Q: The target is high affinity cGMP-specific 3',5'-cyclic phosphodiesterase 9A-like isoform X3 from Batoidea, possibly just one domain of it: MLSCIEYMFHSLGLVNQFNINGITLKRWLLSVQENYRENPFHNFRHSFCVTQTMHGMIQLCELQARLKPIDILILMTSAVCHDLDHPGLNNT

The starting binder is a nanobody: QVQLQESGGGLVQAGGSLRLSCAASGTSVSRINVGWYRQAPGKQREWVAGIISAGLTAYADFVKGRFTISRDNAKNTVFLQMNSLKPEDTAVYYCNRIDPFYDEDDYPWGKGTQVTVSS

What is the site like?

A: It is mostly helical. The target offers hydrophobic side chains such as Phe18, Ile20, Leu25, Trp28 and Leu75, alongside polar Asn19 and Thr77 and acidic Asp71. Numbering runs sequentially along each chain, with no antibody scheme. Every structure and outcome here is a computed prediction, not a measurement.

Q: Relative to the starting design, would Ala54Met be expected to raise or lower binding?

A: Lower it, most likely. The edit lengthens a small CDR2 side chain, but the binder cannot be placed reliably on the target with either residue, so no contact explains the drop. The start remains the running best.

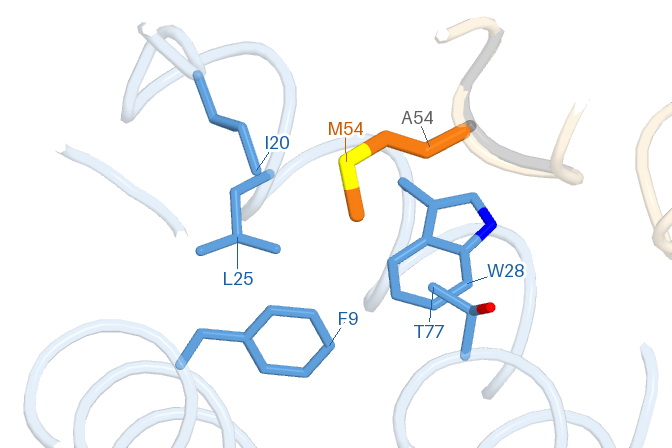
Ala54Met, with the old binder laid onto the new pose, the old side chain in gray, the new in orange, and target residues including Leu25, Trp28 and Thr77 in blue. In every panel, a dashed line is a polar contact in that particular model; the text follows the consensus of the predictions, so the two can differ.

Q: Characterise the binding outcome of Asn33Trp.

A: Impaired binding is predicted. A small polar amide in CDR1 becomes a bulky aromatic ring. The pose is uncertain before and after, leaving the cause open, and Asn33 stays.

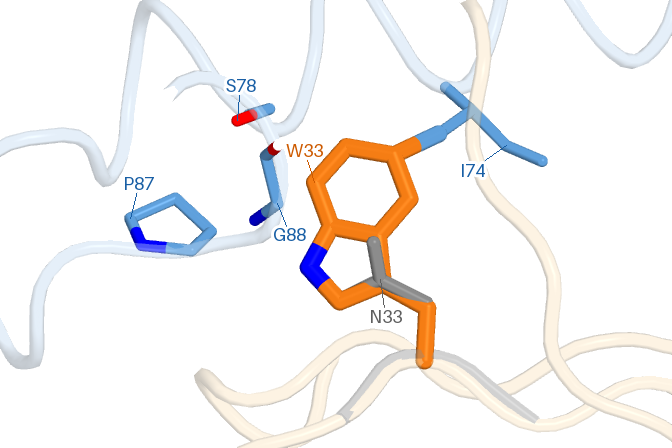
Asn33Trp, with the old binder laid onto the new pose, and target Ile74, Ser78, Pro87 and Gly88.

Q: How would binding shift if the binder took on Ile52Thr?

A: It would likely weaken. Threonine keeps the branched shape of this CDR2 residue but is smaller and more polar. Neither version has a dependable pose to read contacts from, and the edit is dropped.

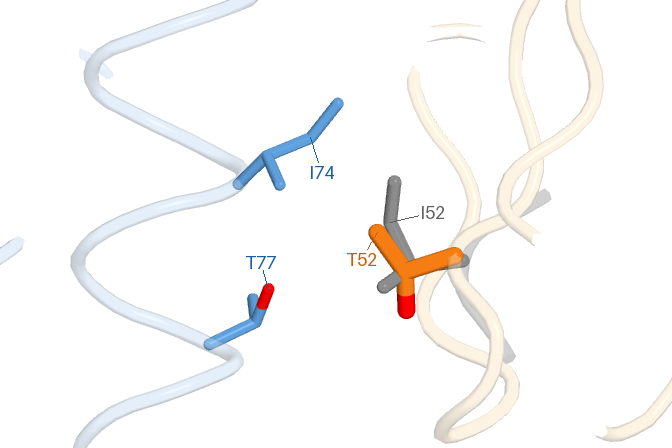
Ile52Thr with target Ile74 and Thr77.

Q: Compared with the running best, does the Ser53Ile variant have improved binding?

A: Yes, predicted binding improves. The binder now settles into a credible pose, with Ile53 in CDR2 grazing target Trp28. So light a touch hardly explains the gain, though a hydrophobic side chain may suit this nonpolar patch better than serine's hydroxyl. This variant becomes the running best.

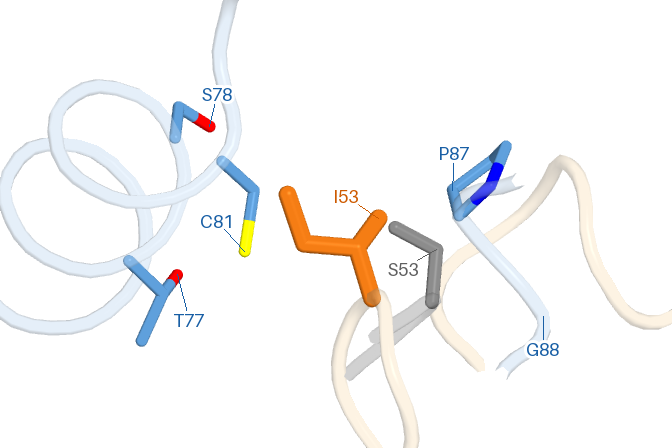
Ser53Ile with target Thr77, Ser78, Cys81, Pro87 and Gly88.

Q: Tell me whether Ser30Leu affects how the binder binds the target.

A: It doesn't appear to in the prediction. Ser30, in CDR1, has no consistent partner, while leucine brushes target Pro87. Binder Ile53 also gains a backbone hydrogen bond to target Trp28, but these additions bring no clear benefit, and Ser30 stays.

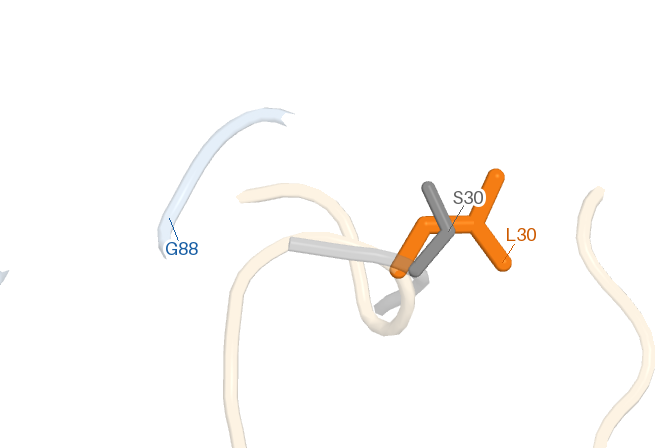
Ser30Leu with target Gly88.

Q: Ala58Tyr: good idea or bad idea for binding?

A: Bad idea, by the prediction; binding drops. Ala58 in CDR2 rests against target Phe18, and with tyrosine the pose becomes uncertain. A methyl group probably fits where a large ring has no room. Alanine is kept.

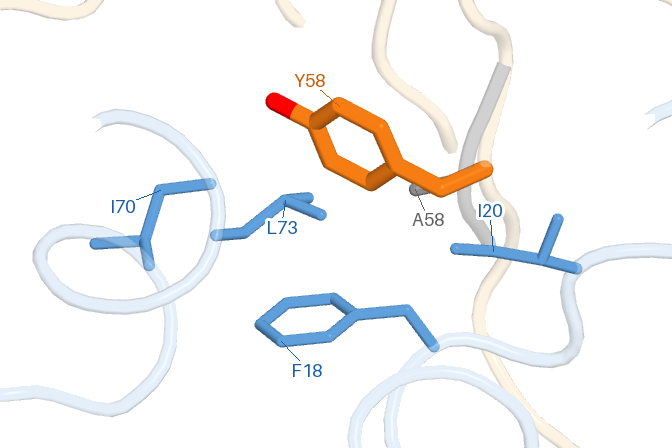
Ala58Tyr with target Phe18, Ile20, Ile70 and Leu73.

Q: Relative to the running best, would Tyr59Asp be expected to raise or lower binding?

A: Lower it, most likely, and by a lot. Tyr59 in CDR2 forms a backbone-to-backbone hydrogen bond with target Phe18 and a backbone hydrogen bond to target Asn19. With aspartate, no reliable pose remains. Aspartate has the same backbone atoms, so the inference is that tyrosine's ring helps hold this stretch in position. Tyr59 stays.

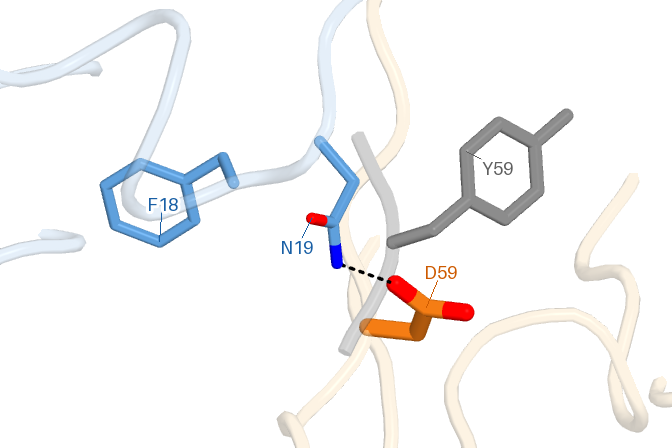
Tyr59Asp with target Phe18 and Asn19.

Q: Characterise the binding outcome of Thr57Arg.

A: Essentially unchanged binding, as modelled. Thr57 in CDR2 skims target Ile20 and Thr24, and arginine skims only Ile20. Tolerance of a long, charged side chain suggests that the position faces mostly toward solvent. The edit is not carried forward.

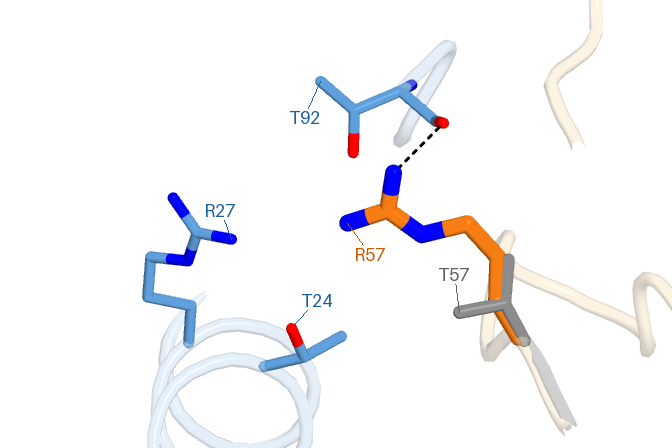
Thr57Arg with target Thr24, Arg27 and Thr92.

Q: How would binding shift with Ala54Ile + Tyr59Leu?

A: It would likely weaken. In the running best, Ala54 lies against target Trp28 and makes a backbone hydrogen bond to it, while Tyr59 bonds to target Phe18 and Asn19. With both CDR2 edits, the binder's placement is in doubt. Branched isoleucine might crowd the tryptophan, or the tyrosine ring might be missed, but this variant cannot separate the two. Neither edit is kept.

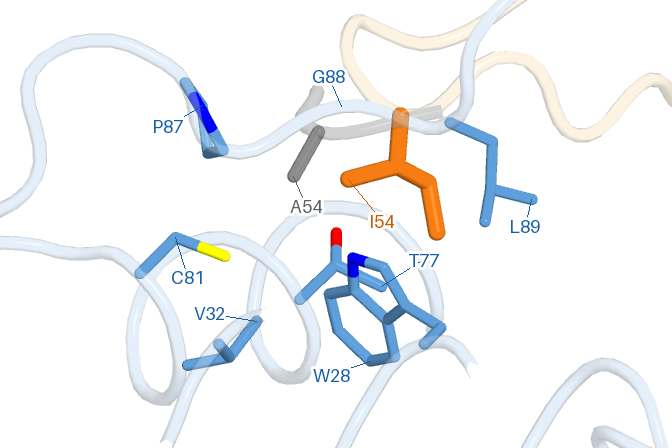
Ala54Ile with target residues including Trp28, Val32, Cys81 and Leu89.

Q: Does the Ile53Leu + Leu56Ile variant bind better than the running best?

A: No, predicted binding declines sharply. Beforehand, Ile53 lightly touches target Trp28, and Leu56 nestles among target Ile20, Leu25 and Trp28. Afterward there is no trustworthy pose. These CDR2 edits preserve size and hydrophobicity and only move a branch point, so shape seems to matter at one position or both. The running best stands.

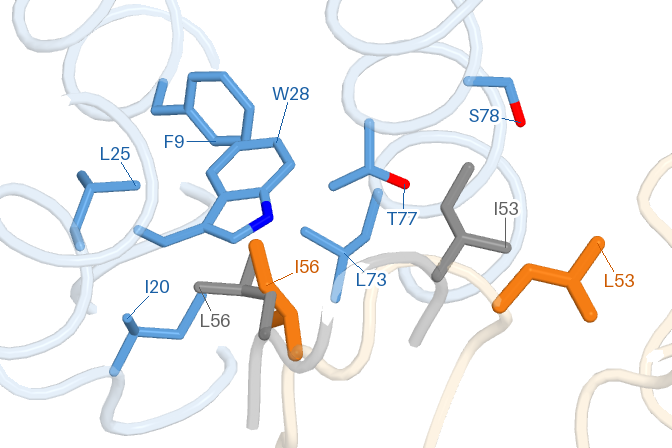
Ile53Leu + Leu56Ile with target residues including Ile20, Leu25, Trp28 and Thr77.

Q: Tell me whether Tyr59His affects binding.

A: It seems to: modelled binding weakens. The pose in which Tyr59 bonds to target Phe18 and Asn19 gives way to an uncertain one. The loss is milder than with aspartate, perhaps because histidine's smaller, more polar ring partly stands in for tyrosine's. The edit is dropped.

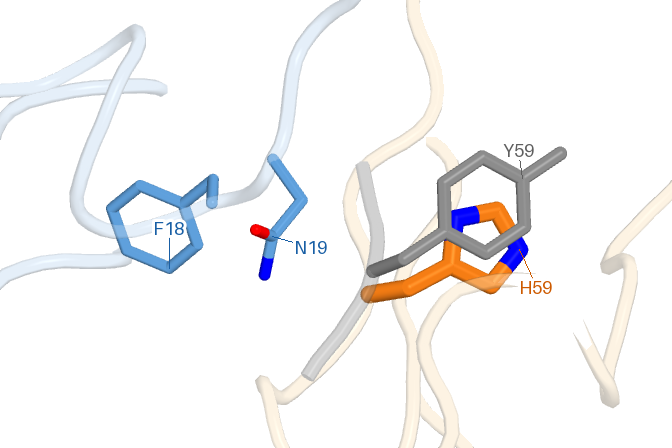
Tyr59His with target Phe18 and Asn19.

Q: Tyr59Val: good idea or bad idea for binding?

A: Bad idea; binding is expected to drop steeply. Again the pose that bonds to target Phe18 and Asn19 has no convincing replacement. Hydrophobicity alone appears insufficient, and short, branched valine may support this segment as poorly as short, charged aspartate. Tyrosine remains.

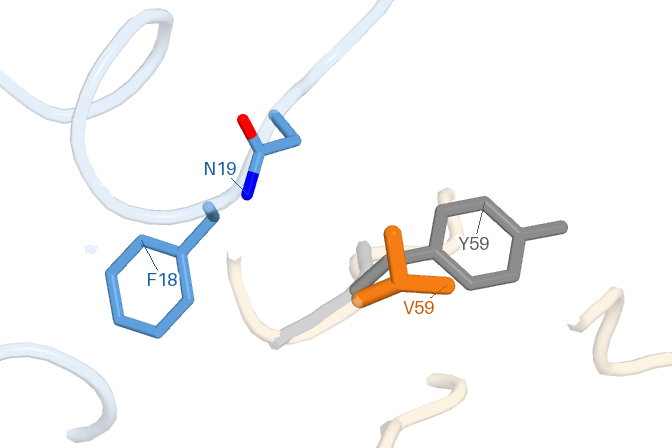
Tyr59Val with target Phe18 and Asn19.

Q: Relative to the present running best, would Ala54Met be expected to raise or lower binding?

A: Raise it, most likely. Ala54 contacts only target Trp28, by packing and a backbone hydrogen bond. Methionine gives up that bond but reaches across target Trp28, Ser31, Val32 and Leu84. Elsewhere, binder Ile53 gains a backbone hydrogen bond to target Trp28, and binder Glu104 loses its salt bridge with target Lys68.

The long, flexible side chain plausibly fills space that alanine leaves empty. The same edit is unfavorable in the starting design, which differs only in having Ser53, so its benefit appears to depend on its neighbor. The running best now carries Ile53 and Met54.

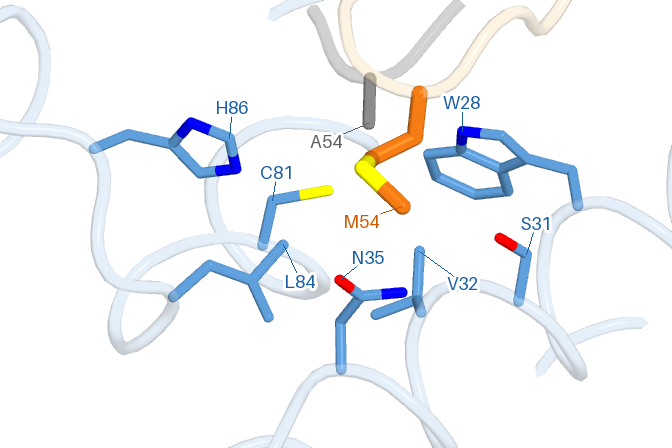
Ala54Met with target residues including Trp28, Ser31, Val32 and Leu84.

Q: Characterise the binding outcome of Gly55Leu + Phe101Asn.

A: Binding is predicted to stay about level. Gly55 in CDR2 just reaches target Trp28, and leucine adds only a glancing contact with target Thr24. In CDR3, Phe101 leans on target Leu67 and Leu75, whereas asparagine finds no steady partner. Either the phenyl ring contributes little or the edits offset each other. Neither is carried forward.

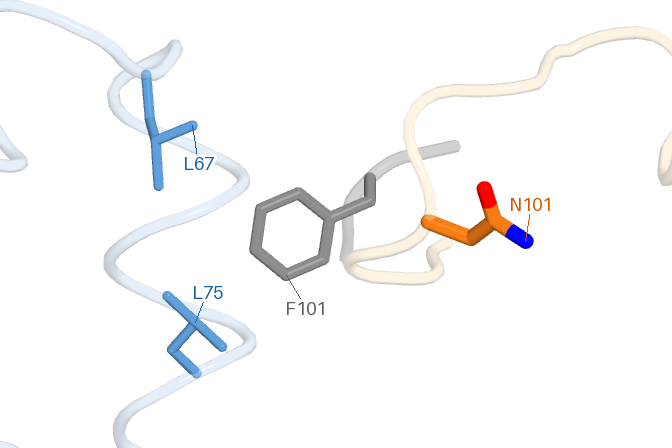
Phe101Asn with target Leu67 and Leu75.

Q: How would binding shift if the binder took on Asp99Lys + Phe101Ser?

A: It would probably strengthen, and greatly. Both edits are in CDR3. Asp99 grazes target Asp71 and Ile74, while lysine has no lasting contact. Ser101 trades phenylalanine's packing against target Leu67 and Leu75 for backbone and side-chain hydrogen bonds to target Asp71. Binder Tyr102 also comes to rest on target Asp71 and Leu75.

Removing a negative charge near the target's aspartate may relieve repulsion, and a small hydroxyl side chain may satisfy that carboxylate while making room for the tyrosine. Neither edit appears alone, so the credit belongs to the pair, and both join the running best.

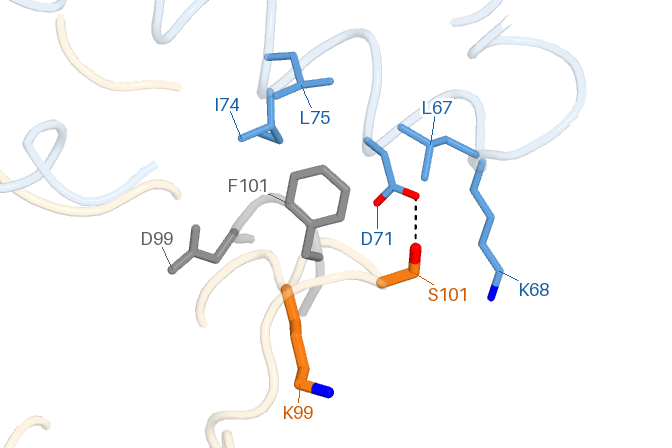
Asp99Lys + Phe101Ser with target Leu67, Lys68, Asp71, Ile74 and Leu75.

Q: Compared with the running best, does the Ile53Ser variant have improved binding?

A: No, computed binding declines. In the running best, Ile53 sits against target Cys81 and Leu89 and makes a backbone hydrogen bond to target Trp28. Serine contacts target Thr77 instead. Binder Ile52 picks up target Leu73, and binder Met54 picks up target Cys81, but these apparently do not make up for isoleucine's lost contacts. Ile53 stays.

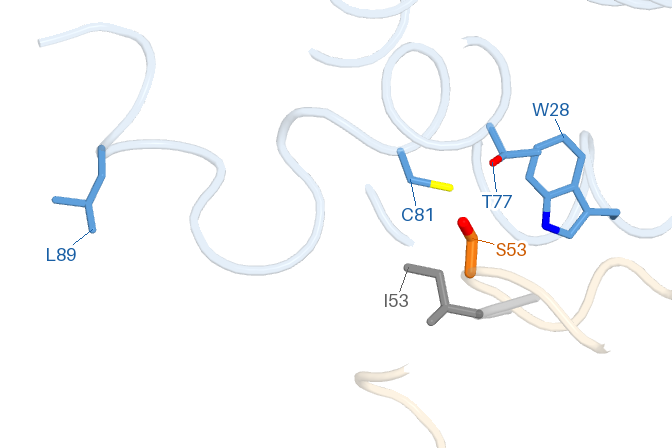
Ile53Ser with target Trp28, Thr77, Cys81 and Leu89.

Q: Which design is best overall?

A: The one carrying Ser53Ile + Ala54Met + Asp99Lys + Phe101Ser. It is predicted to bind far better than the start, with moderate confidence in the modelled interface. Its sequence is: QVQLQESGGGLVQAGGSLRLSCAASGTSVSRINVGWYRQAPGKQREWVAGIIIMGLTAYADFVKGRFTISRDNAKNTVFLQMNSLKPEDTAVYYCNRIKPSYDEDDYPWGKGTQVTVSS

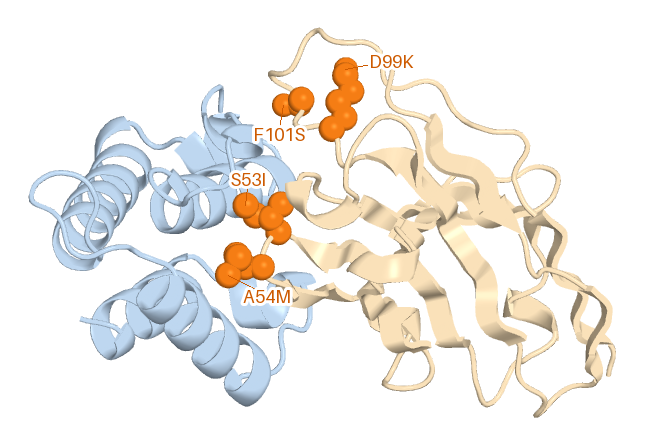
The whole final complex, with the target in pale blue, the binder in pale orange and the side chains that differ from the start as orange spheres.

Q: What does this target want from a binder?

A: The predictions favor a hydrophobic CDR2 fitted around target Trp28, with Ile53, a long, flexible Met54 beside it, and Leu56. They also favor a small Ala58, which joins framework Trp47 against target Phe18, and tyrosine at binder position 59, whose backbone bonds to target Phe18 and Asn19. In CDR3, they favor Lys99 and Ser101 together, with the serine bonding to target Asp71 and Tyr102 packing alongside. Binder Arg31, Ile52, Asp61 and Ile98 complete the modelled interface, meeting target His86, Thr77, Asn19 and Ile70 respectively.

On the binder, the predictions argue against serine at 53, a bulky ring at 58, replacing Tyr59, especially with a short side chain, and exchanging the isoleucine and leucine at 53 and 56. An acidic residue near target Asp71 may also be worth avoiding. Larger side chains at binder positions 30 and 57, which only brush the target, bring no expected gain.